The binder covered a surface of a PDZ domain-containing protein from Halomonadaceae made up of neighboring strands, the loop near the N-terminus and the edge of a helix. The structures here were modeled rather than measured, so every effect on binding is a prediction.

Target: MQLGVYTTPHESGVEIHAILEGSVAEQAGLEAGDIILEAAGESLARPADLTGLVRQQRPGTLLPLFIRRDGDEREVLARFPPRST

Starting design, a 79-residue minibinder: SPRAERIVAIEIEAGGRTFRFRVDVEAFVRKAEHLEPDGFDEDDPEDRRLMRETHAKLLKKAKRALKRLQKRLAKQQQQ

Computed backbone of the complex, before any changes:
Amino acid sequence: MQLGVYTTPHESGVEIHAILEGSVAEQAGLEAGDIILEAAGESLARPADLTGLVRQQRPGTLLPLFIRRDGDEREVLARFPPRST
Amino acid sequence: SPRAERIVAIEIEAGGRTFRFRVDVEAFVRKAEHLEPDGFDEDDPEDRRLMRETHAKLLKKAKRALKRLQKRLAKQQQQ
């Protein structure tokens, strides 16, 4: 699975700089400028850590992301679409 | 908001496909050498080529958009 983002390392995790329209990231309410602090309860050190977790996601699953936006922290749920019937 | 004013919608074409991104153009340009995409399969040679082409085109348009944004903001600050 894929989020549809461009990221860089950040001292607190992984920072988003671009979001692909129609992506899982856009549907989850992520925005450019968000810092992802944790994914599935795990602190992130590098963008590759996030990419690895996303690749392991199966259709129809949820990946909780703990983010910082404008100094505020919140949880965002990335929903990976179910397989078409 | 200041965040919303920095976010620019950028459309590019690569590999016969159209991609539209919402981009923090200042950060995207400033951190260009460290950007990591998540939308391509690194094990697929065609996706690797598409990733490189998409990144190059997006960066080029982000630079143009940043210059236009900076001029617009400077004009809005004139008294």

The binder's second strand paired with the target backbone at H17, I19 and E21. Binder F21, F28, L35, P37 and L58 gathered around target Y6, while the loop from binder E36 to G39 ran along target Q2 to T7. Each variant was built on and compared with the template, the best design so far.

F28N was predicted to bind more weakly. In the binder's second helix, F28 had rested against target Y6 and A18, whereas the small, polar asparagine kept no steady contact. The pose shifted, and binder L35 lost Y6 too, suggesting that the ring helped seat the binder. The edit was dropped.

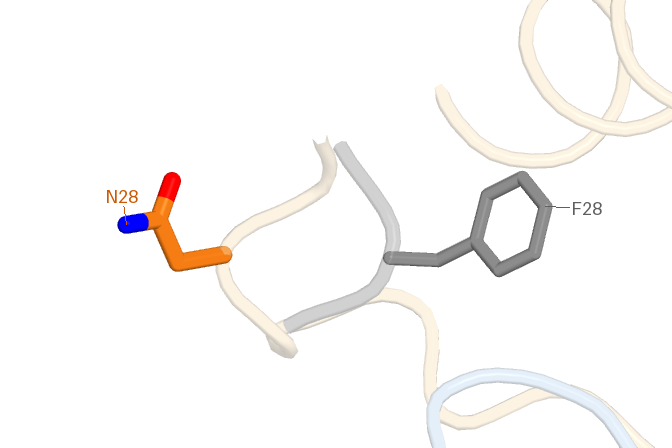
F28N, with the old binder laid onto the new pose and no target residue near enough to draw; close-ups show old side chains in gray, new ones in orange and target residues in blue. Dashes in these pictures mark polar contacts in a single prediction; the description keeps to bonds found in a majority of the models.

K31N was predicted to boost binding. The lysine, also in the second helix, had touched target T8 and formed a salt bridge with target E15. Asparagine gave up the bridge, kept T8 and added target H17. A compact amide may have fitted this polar spot better than a long, flexible lysine. This variant became the template.

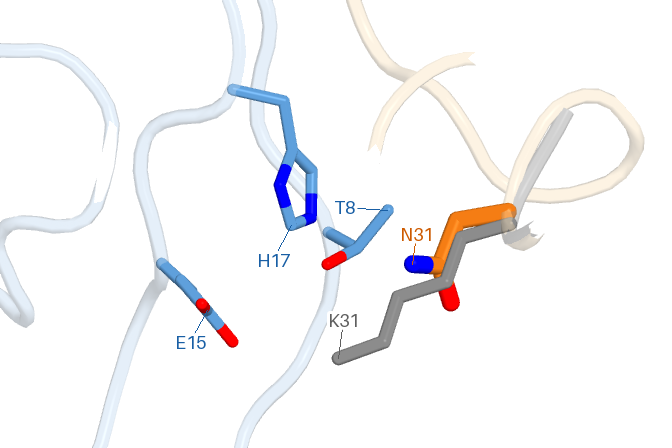
K31N with target T8, E15 and H17.

R3P+D38L was predicted to diminish binding. R3, in the binder's first helix, had formed salt bridges with target D34 and D70 and a hydrogen bond to the backbone of A32, all lost with proline. In the binder loop, D38 had hydrogen-bonded to the backbone of target L3, G4 and V5. Leucine kept the main-chain bond to V5 and made nonpolar contacts with target L3, V5, L50 and T51, but its side chain could not accept hydrogen bonds. Either loss could have been responsible, and neither edit was kept.

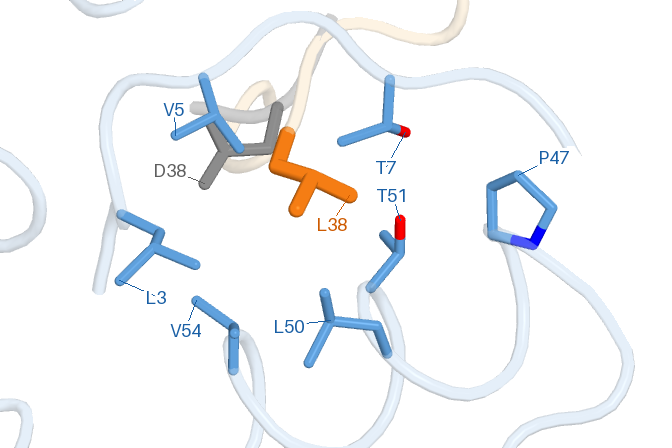
D38L with target L3, V5, T7, P47, L50, T51 and V54.

D24F was predicted to leave binding about the same. This position in the binder's second strand held target H17 through its backbone, a bond that survived the edit. The ring also reached target A32 and G33, to no evident benefit, so the template stood.

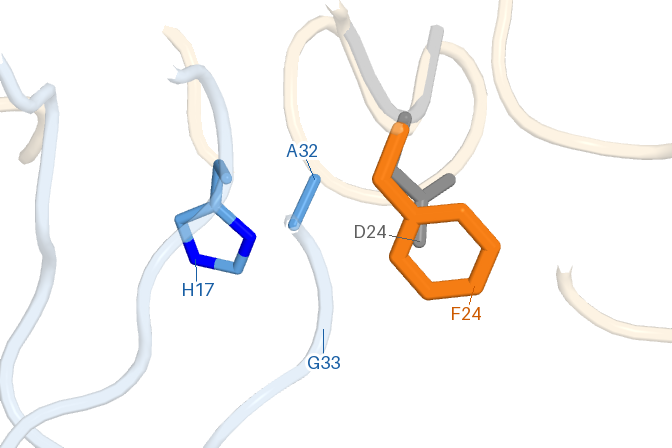
D24F with target H17, A32 and G33.

With E42A+L58I, the binder was predicted to bind more weakly. Loop position 42 had no steady target contact before or after, and position 58 in the third helix touched target Y6 either way. Binder T54 gained a hydrogen bond to Y6, while binder F28 lost the contact it had in the template with target H17. These small changes gave no clear explanation, and the pair was discarded.

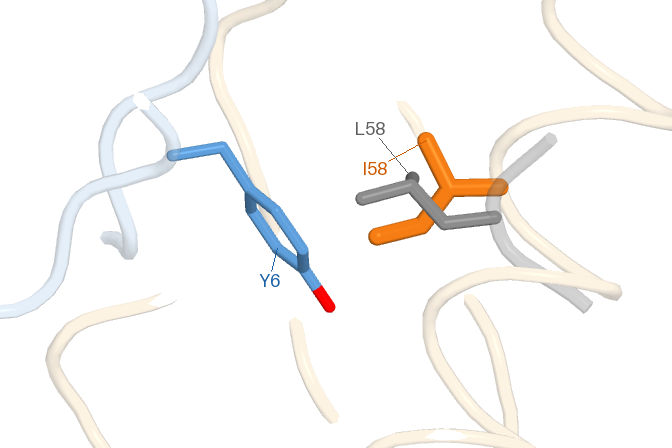
L58I with target Y6.

R20Q+L35F was predicted to diminish binding sharply. Glutamine in the binder's second strand preserved the backbone pairing with target E21 but lost the salt bridge to it. In the loop, phenylalanine kept leucine's contacts with target Y6, T8 and H17 and added T7. The lost charge pair, the bulkier ring or both may have been costly. Neither edit carried forward.

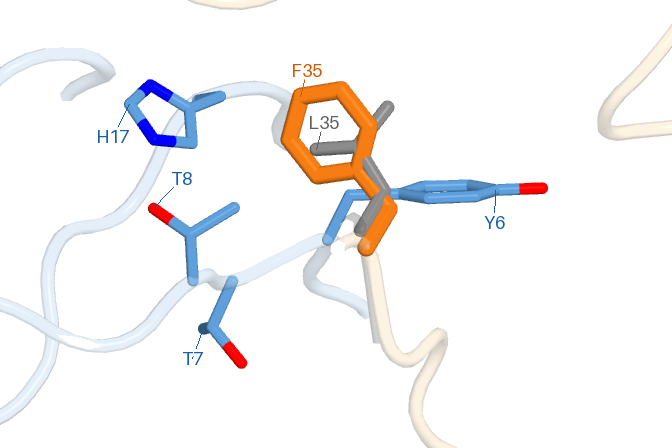
L35F with target Y6, T7, T8 and H17.

D38Y was predicted to bind more weakly and was set aside. Tyrosine made no steady target contact where aspartate had engaged target Q2 through V5, and binder E36 lost a hydrogen bond to target T7. A small carboxylate is well suited to exposed backbone NH groups, and the large ring apparently could not replace it.

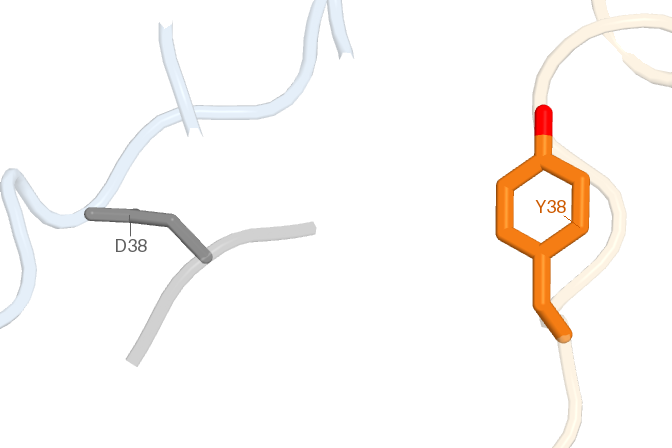
D38Y, with the old binder laid onto the new pose and no target residue near enough to draw.

For R20Y+L35I, the prediction was diminished binding. Tyrosine stayed against target E21 and kept the backbone pairing, but could not form the salt bridge. Isoleucine touched target Y6, T8 and H17 as leucine had, while nearby binder D38 lost its side-chain bonds to target G4 and V5. The missing charge and the disturbed loop were both plausible causes, and the template was retained.

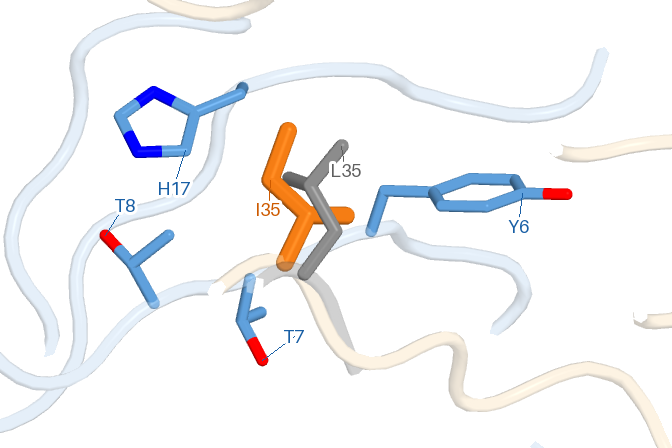
L35I with target Y6, T7, T8 and H17.

F28N+G39A was predicted to bind more weakly. Binder F28 had lain against target Y6, H17 and A18, and asparagine only grazed H17. Alanine in the loop gained a contact with target G4, where glycine had merely brushed Q2, but the adjacent binder D38 loosened its hold. Since F28N had already been unfavorable alone, the effect of G39A remained unclear. Both were dropped.

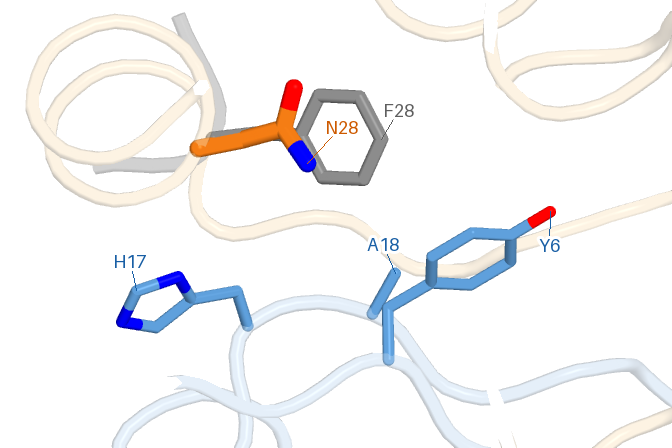
F28N with target Y6, H17 and A18.

F21V+N31S was predicted to bind much more weakly. From the binder's second strand, F21 had spanned target Y6, I19 and L20, whereas valine reached only A18 and L20. Serine kept target T8 but lost H17. The salt bridge from binder R20 and the bonds from binder D38 to target G4 and V5 also gave way. Shrinking both side chains probably left the center of the interface underfilled, though their shares could not be separated. The pair was not kept.

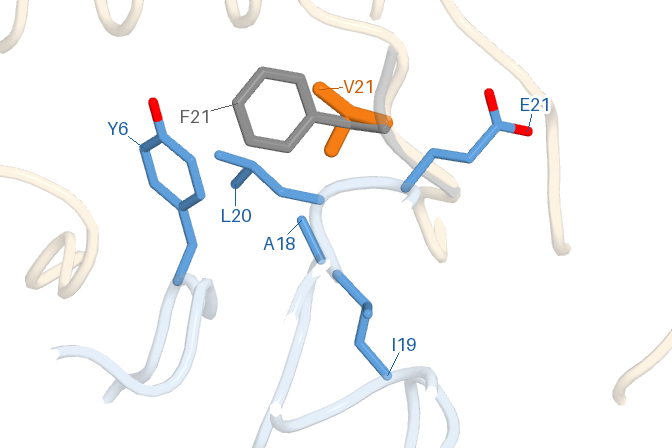
F21V with target Y6, A18, I19, L20 and E21.

L35Y was predicted to diminish binding. Tyrosine retained target Y6, T8 and H17, added T7 and hydrogen-bonded to H17. However, binder F28 lost H17 and binder E36 lost a bond to T7. The ring seemed to gain its contacts at its neighbors' expense, and leucine stayed.

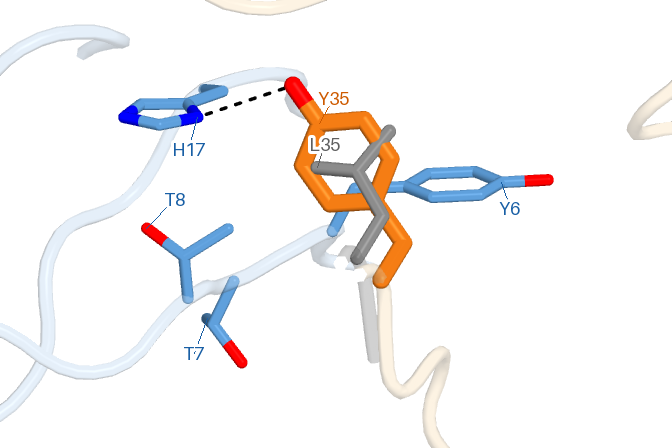
L35Y with target Y6, T7, T8 and H17.

The E36P variant was predicted to bind more weakly. The backbone of this loop residue had hydrogen-bonded to target T7, and the residue had leaned on target P47. Proline, which has no backbone NH and restricts the chain, lost the bonds and only skimmed the surface. Binder D38 also lost its main-chain bond to target V5, suggesting that the loop no longer lined up with the target strand. The edit was rejected.

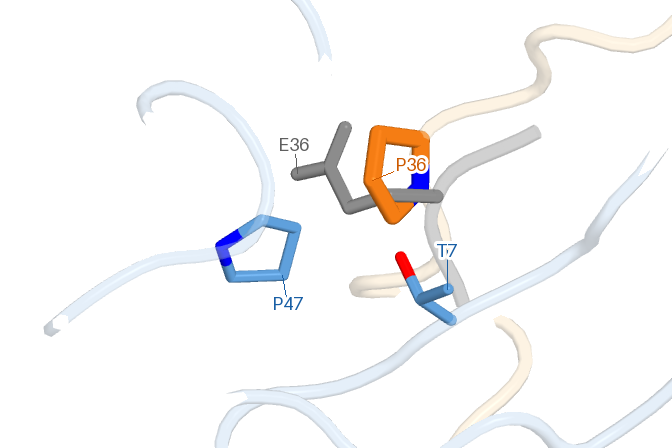
E36P with target T7 and P47.

E42D+T54I made no appreciable difference to predicted binding. Aspartate in the loop came into faint contact with target R55, where glutamate had no steady partner. In the third helix, isoleucine grazed target Y6 just as threonine had. Both positions remained marginal, and the template was unchanged.

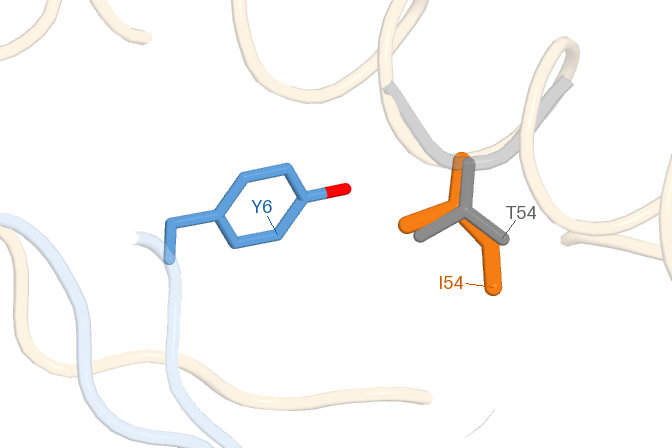
T54I with target Y6.

D38W+L58I was predicted to diminish binding. Tryptophan lay against target G4, V5, Y6 and L20 and kept the main-chain bond to V5, but gave up aspartate's side-chain hydrogen bonds. Isoleucine still touched Y6, and binder F28 again lost target H17. The result fitted a preference for aspartate at position 38, although L58I may have contributed. Neither edit was adopted.

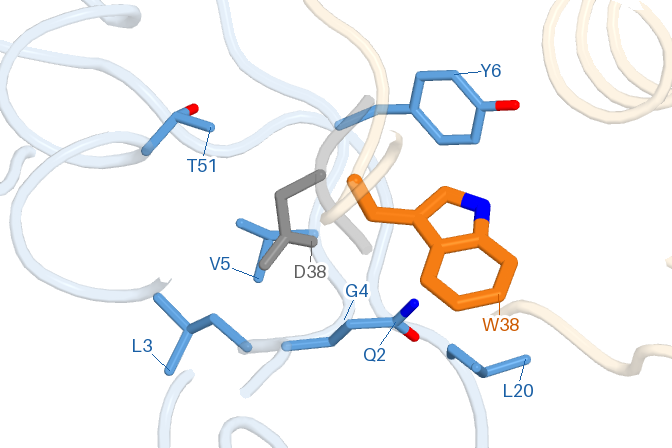
D38W with target Q2, L3, G4, V5, Y6, L20 and T51.

L35F on its own was predicted to bind more weakly and was not kept. The ring again added target T7 to Y6, T8 and H17, with no lost contact to explain the decline; leucine's shape may simply have fitted better. The drop was smaller than with R20Q+L35F, implying that R20Q had carried its own cost there, probably through the salt bridge to target E21.

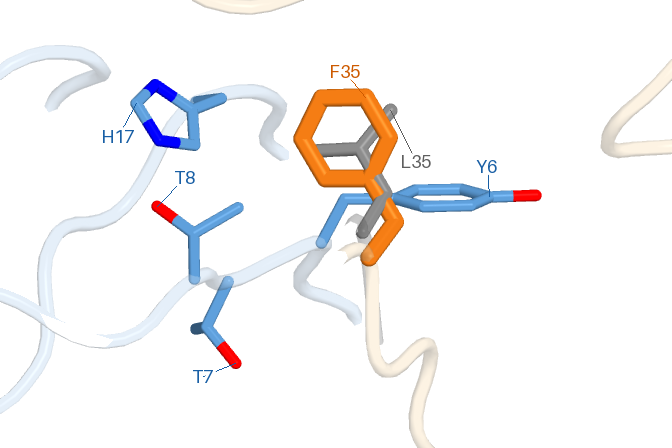
L35F with target Y6, T7, T8 and H17.

M51K+T54L was predicted to bind more tightly. Both positions lay in the binder's third helix and had only brushed target Y6. Lysine made no steady contact, and leucine remained at the fringe of Y6. Binder D38 traded its contact with target Q2 for a backbone hydrogen bond and also reached target T51. The direct contacts did not explain the gain. Leucine favors helices more than threonine does, so an indirect effect was possible, but neither edit could be credited alone. The pair entered the template.

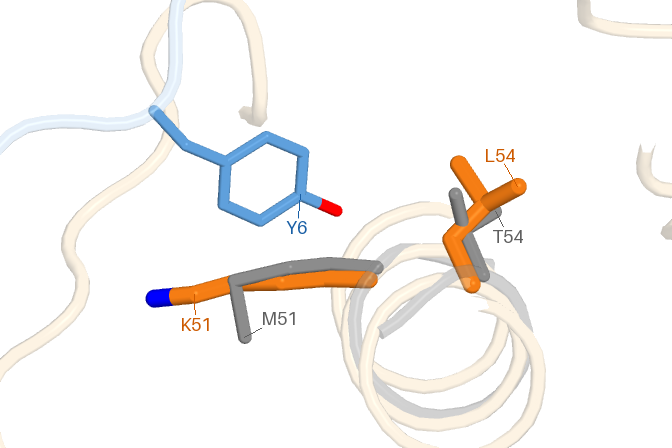
T54L and M51K with target Y6.

The best design overall carried K31N+M51K+T54L. It was predicted to bind far more tightly than the start, and its interface was modeled with confidence.

Final design: SPRAERIVAIEIEAGGRTFRFRVDVEAFVRNAEHLEPDGFDEDDPEDRRLKRELHAKLLKKAKRALKRLQKRLAKQQQQ

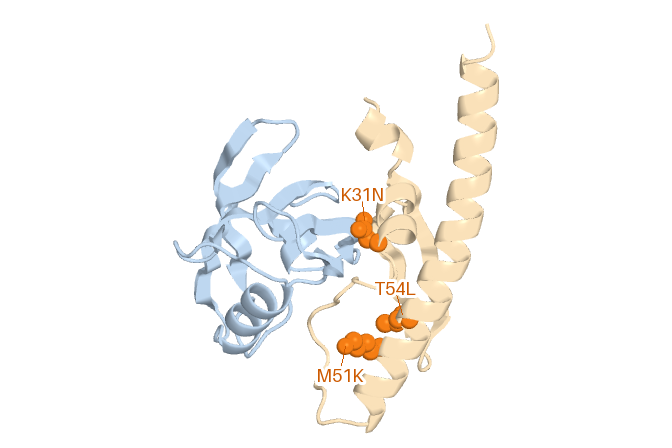
The whole final complex, with the target in pale blue, the binder in pale orange and side chains that differ from the start as orange spheres.

The predictions favored a binder that enclosed target Y6 with nonpolar side chains and hydrogen-bonded to the target backbone on either side. On the binder, this meant phenylalanine at 28, leucine at 35 and asparagine over lysine at 31, beside target T8. In the loop, it meant a backbone at 36 able to bond with target T7 and aspartate at 38 facing target L3 to V5. Edits made only in pairs gave more tentative support for binder F21 and L58 near Y6, R20 opposite target E21, and R3 among target E31, D34 and D70. Binder position 24 tolerated a ring, and lysine at 51 with leucine at 54 was favored as a pair.

The changes to avoid were shrinking the aromatics around target Y6, putting rings at binder 35, placing proline at 36 and trading the aspartate at 38 for bulk. Extra contacts alone did not bring tighter predicted binding, particularly when they came at the cost of hydrogen bonds to the target backbone.